# Mutating a minibinder against UPF0102 protein A3850_016365

The target was UPF0102 protein A3850_016365 from Lewinellaceae.

Target sequence: MKDSQQTGQLGEAIAEGYLHQRGFTIVESSYRYRRAEIDLIALKDETYYFIEVKTRRGLGHGHPTVAFTDAKKKLLAKAAAHFMYTANHEGAFRFDVISIVLHPNGQYDLEHLEDAFFPGLH

Starting binder sequence: QRKTLKFDPNDEEDKYEMGKYFAKNKKKLEKILEDLAKEDPGLAESQKKGMEEMIQFMKEIEEEKKKQ

Here is the predicted structure of the unmutated complex.
Amino acid sequence: MKDSQQTGQLGEAIAEGYLHQRGFTIVESSYRYRRAEIDLIALKDETYYFIEVKTRRGLGHGHPTVAFTDAKKKLLAKAAAHFMYTANHEGAFRFDVISIVLHPNGQYDLEHLEDAFFPGLH
Amino acid sequence: QRKTLKFDPNDEEDKYEMGKYFAKNKKKLEKILEDLAKEDPGLAESQKKGMEEMIQFMKEIEEEKKKQ
């Protein structure tokens, strides 16, 4: 059985707790613009963070590769730009990934990959 | 210049703060776990126990602070 929507929801809740502990404020979940969805949008020290949460069950060798296709990057960048425009934000922003592995023993691993990609100029 | 930060479940401050978050959001988390149990009851039960362990750890720390 592959990972489910409920596994992803648990991972997002864990990510929210992690972010809250590190001083982030979660301002949006599941932000949609056209065909793009940003899992979490957080704010800390006047910087917006656009965060993808990747969750899976642990049977592998740790966290998966976090690379995004160029098409995915463009979609995320457009959604982030739309959010910042509606928020009247002209300041700093960053794209991060939080990767979570849920273990059968009730523990989880969490990695926060800061600055996971830079959006293009277009 | 990508940086990777890790959550350390053995760091007492991380565990305490996550326990606080789980306790504050317990109703939401129980709903998620209840729905997960319909698809993967083993994982749901184990993750519920892990959450309860962190909440209990937070409560024990709170009790120690009251004795001081």

All structures here were predicted, and every binding outcome was computed from them rather than measured.

## The binder's helices and connecting loop

The first mutant was Glu17→Asp/Tyr21→Ser/Glu39→Met/Leu43→Lys. Binder Glu17 lay against target Gln21, while Tyr21 covered target Glu16, Gly17 and His20 and hydrogen-bonded to Glu16. Glu39 hydrogen-bonded to target Ser4, and Leu43 rested on target Arg57 and Leu102. Predicted binding was far weaker, so the starting sequence remained the working design. No reliable complex emerged, though removing a broad ring and placing lysine near an arginine were both plausible costs.

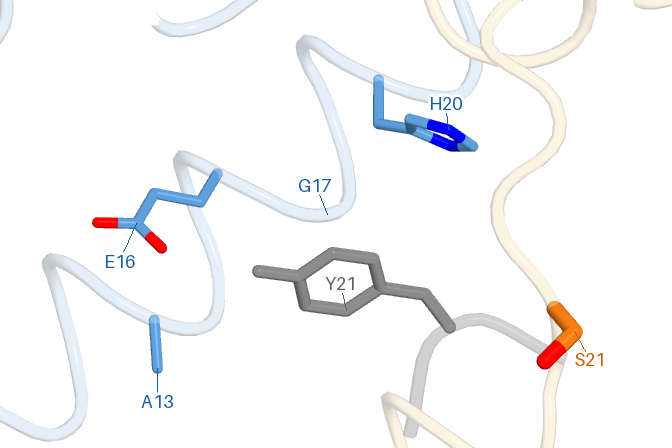
Tyr21→Ser laid onto the earlier pose near target Glu16, Gly17 and His20, with the old side chain gray, the new one orange and target residues blue. Each close-up shows one of several predicted models, with close polar atoms joined by dashes; the description keeps to bonds found in a majority of the models.

Phe22→Tyr/Glu39→Leu/Asp40→Pro/Gln47→Gly also replaced the partner of target Ser4. Binder Phe22 grazed target Ile14 and Tyr108, and Asp40 formed a salt bridge with target Arg57. Gln47 packed against target Leu10, Leu102 and Gly106 and hydrogen-bonded to the backbone of His103 and Gln107. This mutant underperformed severely in silico. Its placement was uncertain, but glycine could have both emptied a hydrophobic site and loosened the second helix.

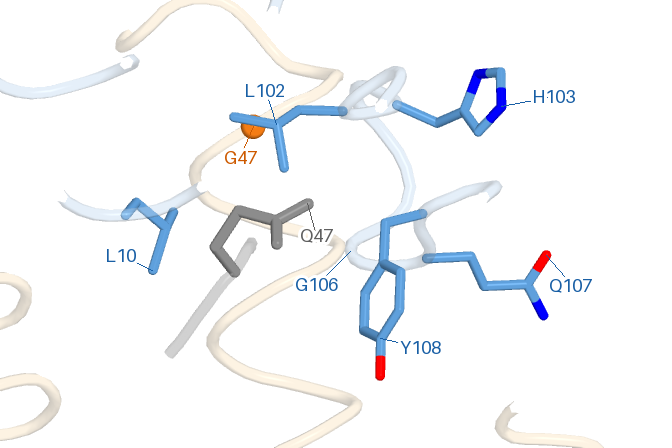
Gln47→Gly laid onto the earlier pose near target Leu10, Leu102 and Gly106.

## The strand and flanking contacts

In Leu5→His/Leu29→Arg/Leu36→Phe/Asp40→Glu, the binder's strand changed too. Leu5 made a backbone hydrogen bond with target His112 and touched Glu114. Leu29 brushed target Leu10 and Ala13, Leu36 met target Gln6, and Asp40 paired with target Arg57. The combination was predicted to be strongly deleterious. With no trustworthy pose, the cause stayed open, although arginine seemed ill suited to the nonpolar surface opposite position 29.

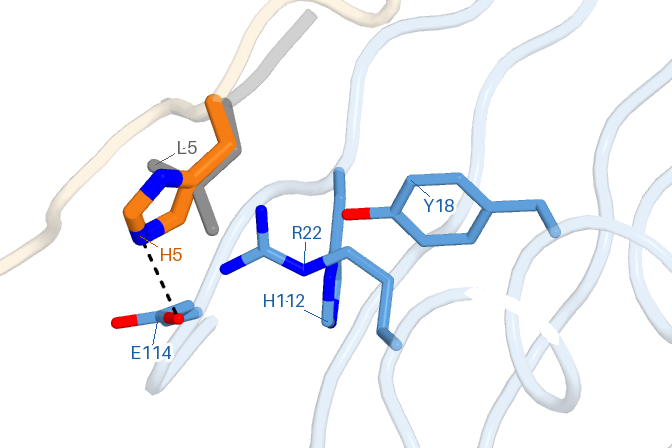
Leu5→His near target Tyr18, His112 and Glu114.

Arg2→Met/Lys28→Arg/Leu43→Asn replaced a light contact with target residues 114–116, a salt bridge to target Glu16, and the leucine on target Arg57 and Leu102. Predicted affinity was lower. Met2 settled on target Leu113 and Ala116, and Arg28 kept the bridge. Asn43, however, no longer reached target Leu102, and binder Leu33 and Glu39 lost target Leu10 and Ser4. These losses may have outweighed the packing gained elsewhere.

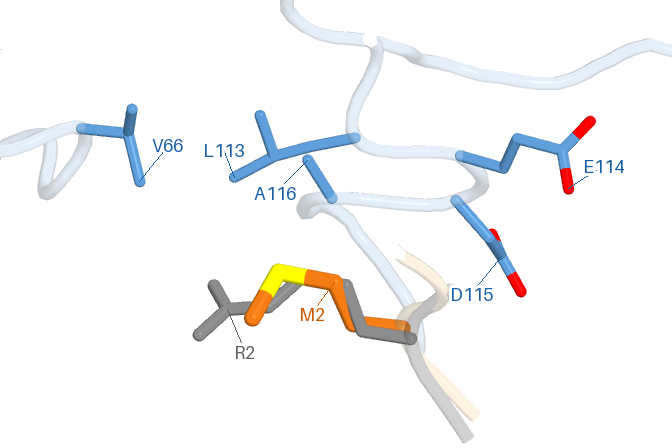
Arg2→Met near target Leu113 and Ala116.

Next came Leu5→Asn/Pro9→Phe/Asp35→Lys/Gln47→Met. Binder Leu5 contacted target His112 and Glu114, Pro9 had no steady partner, and Asp35 lay on target Gln6. Gln47 combined backbone hydrogen bonds to the target with packing around its Leu10 and Leu102. The mutant was predicted to bind better and became the working design, carrying all four mutations forward.

Phe9 now packed against target Gln107 and Tyr108, while Met47 kept the glutamine's packing without its hydrogen bonds. Asn5 preserved the strand pairing, Lys35 stayed on target Gln6, and binder Lys6 gained a backbone hydrogen bond to target Arg22. Added nonpolar contact probably helped, but no mutation could be credited alone.

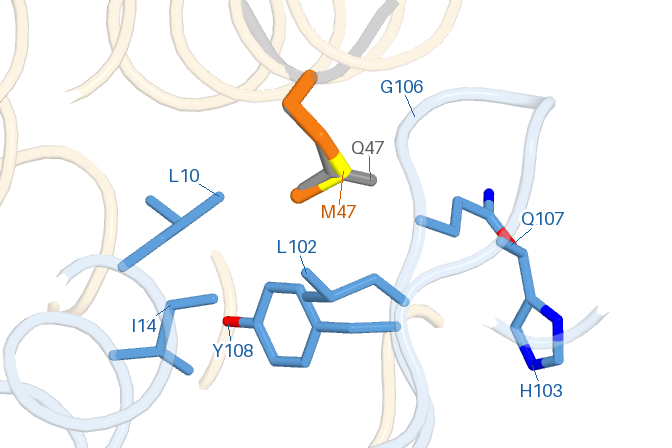
Gln47→Met among target Leu10, Leu102, Gly106 and Tyr108.

Phe7→Arg/Leu36→Gln/Ser46→Trp altered separate patches. Binder Phe7 packed on target Tyr108 and Leu110 and paired with the Leu110 backbone. Leu36 touched target Gln6, and Ser46 hydrogen-bonded to the backbone of target Pro104. Predicted binding was much weaker. No dependable complex was obtained; charge on a hydrophobic patch, or bulk beside the target loop, could have been responsible.

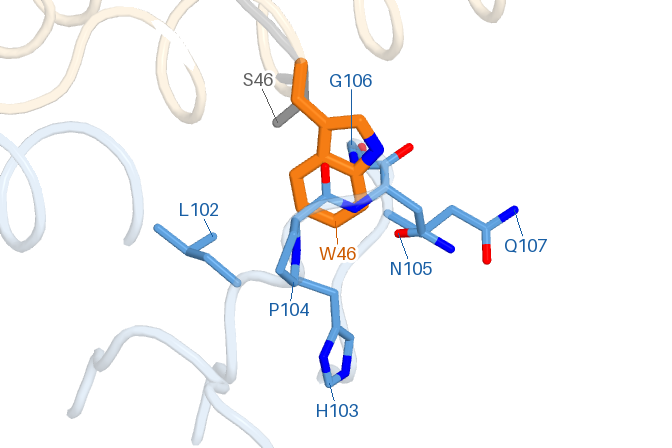
Ser46→Trp laid onto the earlier pose near target Pro104 and Asn105.

Asn5→Thr/Glu13→Gly/Glu17→Gln/Lys35→Leu changed the strand residue paired with target His112, the glutamates grazing and packing on target Gln21, and the lysine on target Gln6. The mutant was predicted to bind far worse. Those contacts persisted and Thr5 added target Tyr18, although binder Met18 shifted from target Tyr18 to Ile14 and Lys6 lost target Arg22. Such modest rearrangements did not explain so large a drop.

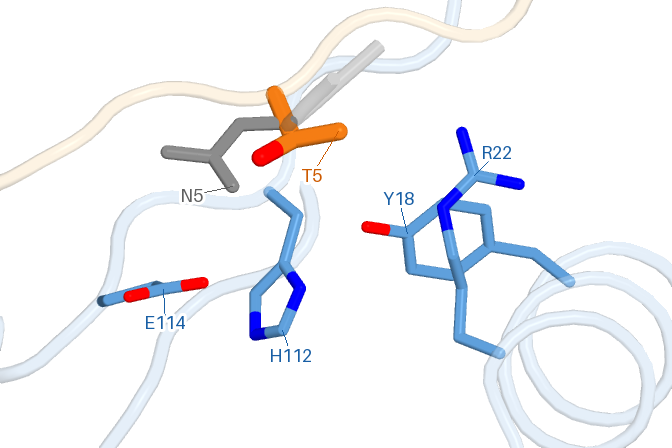
Asn5→Thr near target Tyr18, Arg22 and His112.

In Phe7→Tyr/Asp14→Glu/Ser46→Lys, the replaced phenylalanine had rested on target Tyr108 and Leu110. The aspartate had bonded to target Gln21 and Arg22, and the serine to the target's Pro104 backbone. Predicted affinity was much lower. Tyr7 retained only Leu110, Glu14 retained only Arg22, and Lys46 traded the hydrogen bond for packing on target Asn105. Even an added hydroxyl or methylene may have disturbed a close fit.

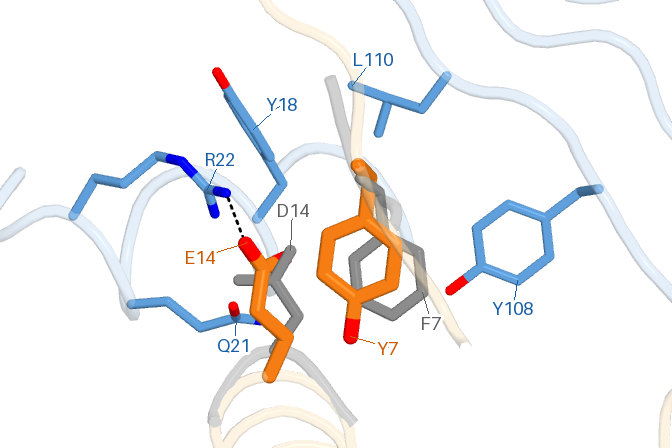
Phe7→Tyr and Asp14→Glu near target Gln21, Arg22, Tyr108 and Leu110.

Lys6→Arg/Glu13→Leu/Glu39→Gly/Ser46→Lys revisited the serine at target Pro104. Binder Lys6 contacted target Arg22 and Glu111, Glu13 skimmed target Gln21, and Glu39 bonded to target Ser4. These mutations were predicted to be highly deleterious. Arg6 added a salt bridge to target Glu111, but the hydrogen bonds from positions 39 and 46 disappeared, and binder Met47 slipped from target Leu102 toward Tyr108. The new bridge apparently could not compensate.

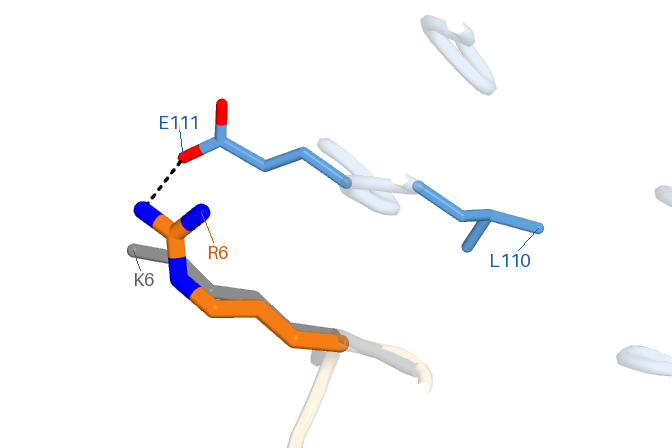
Lys6→Arg beside target Leu110 and Glu111.

Lys3→Trp/Tyr21→Thr/Ser46→Met replaced a lysine with no steady contact, the ring over target Glu16 and Gly17, and the serine bonded to target Pro104. It underperformed the working design by a wide margin in silico and yielded no reliable pose. Because glycine lacks a side chain, target Gly17 offered a flat surface that threonine, like serine earlier, was probably too small to cover.

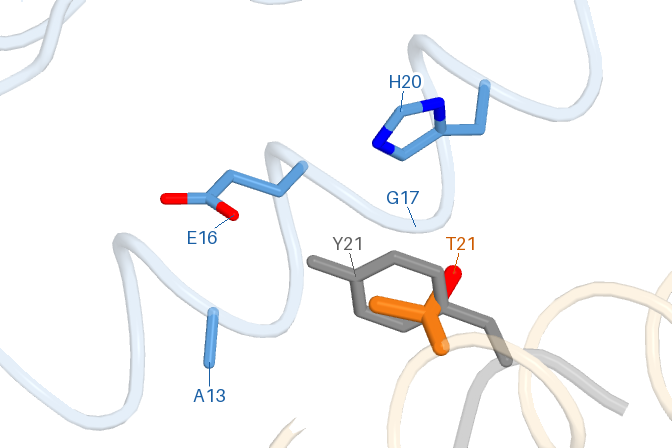
Tyr21→Thr opposite target Glu16, Gly17 and His20.

Lys3→Ile/Leu43→Arg/Ser46→Gly changed the same unengaged lysine, along with the binder's contacts to target Arg57, Leu102 and Pro104. Predicted binding was far weaker, and the binder could not be placed with confidence. Arg43 may have been repelled by target Arg57, while glycine lacked the serine's hydroxyl.

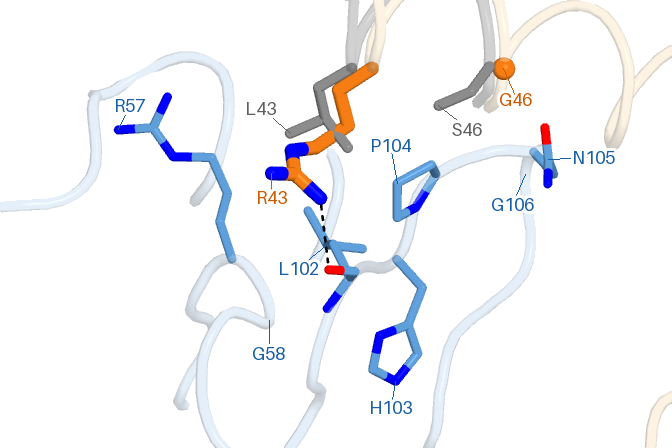
Leu43→Arg and Ser46→Gly near target Arg57, Leu102 and Pro104.

## The target helix and neighboring sites

Tyr21→Phe/Lys28→Arg/Leu29→Phe lay entirely on the binder's first helix. Tyr21 covered target Glu16 and Gly17 and hydrogen-bonded to Glu16, Lys28 formed a salt bridge with that glutamate, and Leu29 only grazed target Leu10 and Ala13. Predicted affinity was higher, and all three mutations entered the working design.

Phe21 kept the ring's packing without the hydrogen bond. Arg28 kept the bridge and reached target Ala13, while Phe29 packed against target Leu10 and Ala13. Fuller coverage of this nonpolar face was a likely benefit. Arg28 had also appeared in a mutant predicted to be weaker, so it guaranteed no gain.

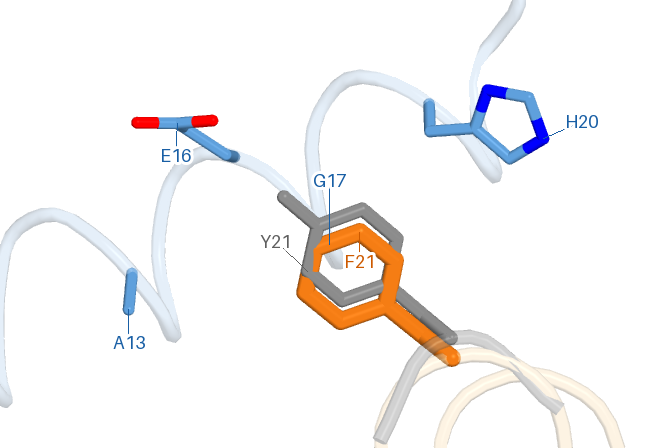
Tyr21→Phe over target Glu16 and Gly17.

Arg2→Lys/Lys3→Asp/Met47→Phe followed. In the updated working design, Arg2 packed on target Ala116 and bonded to its backbone, Lys3 held target Glu114 through backbone pairing and a salt bridge, and Met47 touched target Leu10, Leu102 and Gly106. The set was predicted to be about neutral and was not adopted. Both N-terminal residues lost steady contact, while Phe47 exchanged target Leu102 for Ile14 and Tyr108. Gains and losses may have cancelled, or both may have been small.

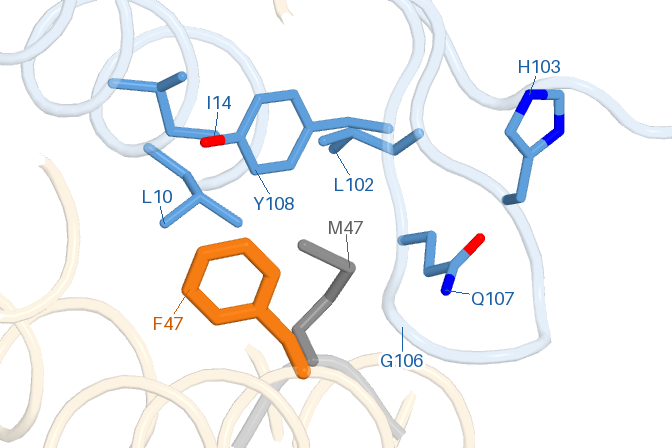
Met47→Phe among target Leu10, Ile14, Leu102 and Tyr108.

In Glu17→Asn/Phe21→His/Phe22→Ile/Ile32→Arg, the original residues touched, respectively, target Gln21, Glu16 and Gly17, Tyr108 (faintly), and Gln9 and Leu10. This mutant was predicted to bind much worse. Ile22 had no steady contact and binder Arg28 lost target Ala13, yet His21 and Arg32 kept their packing and added hydrogen bonds to the target backbone. The contacts alone explained little; burying more polar groups may have been costly.

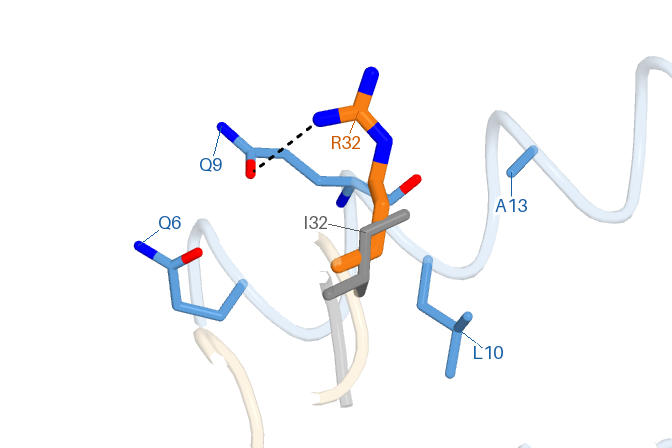
Ile32→Arg near target Gln9, Leu10 and Ala13.

Arg2→Tyr/Asp14→Glu/Glu39→Met/Leu43→Glu replaced the binder's partners for target Ala116 and Arg22. It also changed Glu39, now bonded to target Ser4 and Arg57, and Leu43, on target Arg57 and Leu102. Predicted affinity was sharply lower. Tyr2 spread over target Val66, Leu113 and Ala116, and Glu14 kept its bridge. Met39, however, lost both polar bonds, and Glu43 lost target Leu102 without forming a bridge to Arg57. Weakening this region probably outweighed the tyrosine's packing.

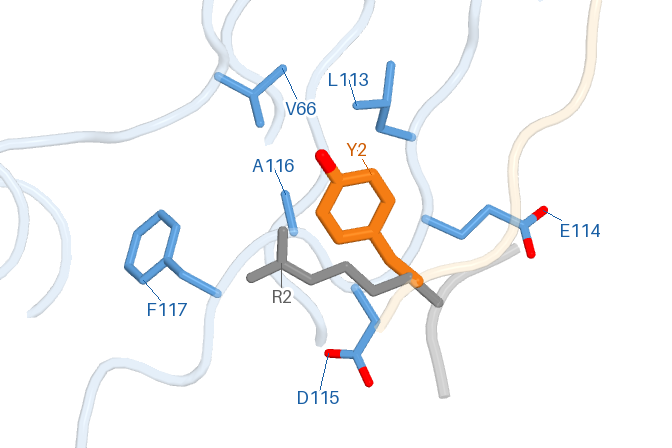
Arg2→Tyr near target Val66, Leu113 and Ala116.

Glu17→Ala/Phe29→Asn/Asp40→Glu altered the contact with target Gln21, the ring on target Leu10 and Ala13, and a salt bridge to target Arg57. In silico, the mutant underperformed heavily. Ala17 and Glu40 kept their partners, but Asn29 merely brushed target Ala13, which binder Arg28 no longer reached. Uncovering the hydrophobic patch was the most evident explanation.

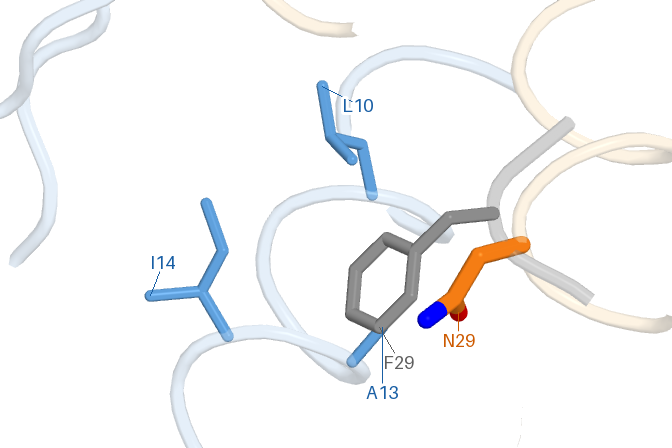
Phe29→Asn opposite target Leu10, Ala13 and Ile14.

Glu17→Gln/Arg28→Val/Ile32→Leu/Met47→Glu again changed the neighbor of target Gln21. Binder Arg28 engaged target Ala13 and Glu16, Ile32 met target Gln9 and Leu10, and Met47 lay on target Leu10, Leu102 and Gly106. Predicted binding was far weaker. Val28 lost steady contact, Leu32 kept only Gln9, and Glu47 kept only Gly106. Losing a salt bridge while withdrawing from both target leucines likely contributed.

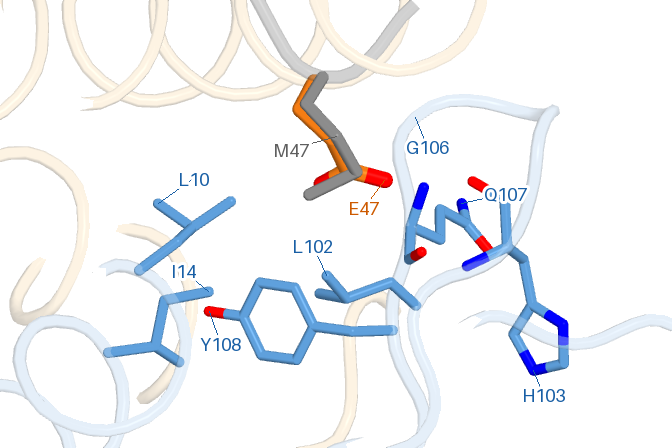
Met47→Glu near target Leu10, Leu102 and Gly106.

## What the target favors

The best design combined Leu5→Asn/Pro9→Phe/Tyr21→Phe/Lys28→Arg/Leu29→Phe/Asp35→Lys/Gln47→Met. Its modelled interface was confident, and it was predicted to bind far better than the start.

Final binder sequence: QRKTNKFDFNDEEDKYEMGKFFAKNKKRFEKILEKLAKEDPGLAESMKKGMEEMIQFMKEIEEEKKKQ

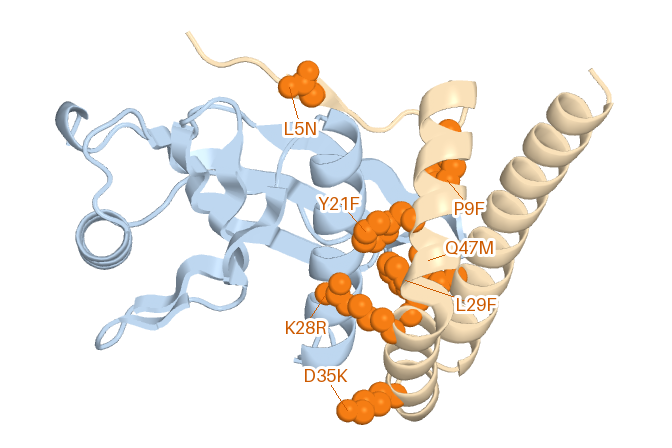
The final complex, with the target pale blue, the binder pale orange and the side chains that differ from the start as orange spheres.

Mutations were always combined, so preferences at individual positions remain inferences. The predictions favored nonpolar coverage of the target helix, with binder Phe21 over target Gly17, and Phe29 and Ile32 around target Leu10. Binder Leu43 and a sizeable hydrophobic residue at 47, methionine or possibly phenylalanine, suited the adjoining patch around target Leu102. They also favored backbone pairing with target Leu110 and His112, with binder Phe7 and Phe9 against target Tyr108.

Among polar contacts, the predictions favored binder Asp14 at target Arg22, a long basic residue at 28 for target Glu16, acidic residues at 39 and 40 near target Arg57, and Ser46 at the target's Pro104 backbone. Every mutant that replaced binder Asp14, Glu17, Glu39, Asp40, Leu43 or Ser46 was predicted to bind worse. The changes to avoid, by these predictions, were shrinking the rings at 21 and 29, putting charge on the hydrophobic patches, and trading central packing for peripheral contacts.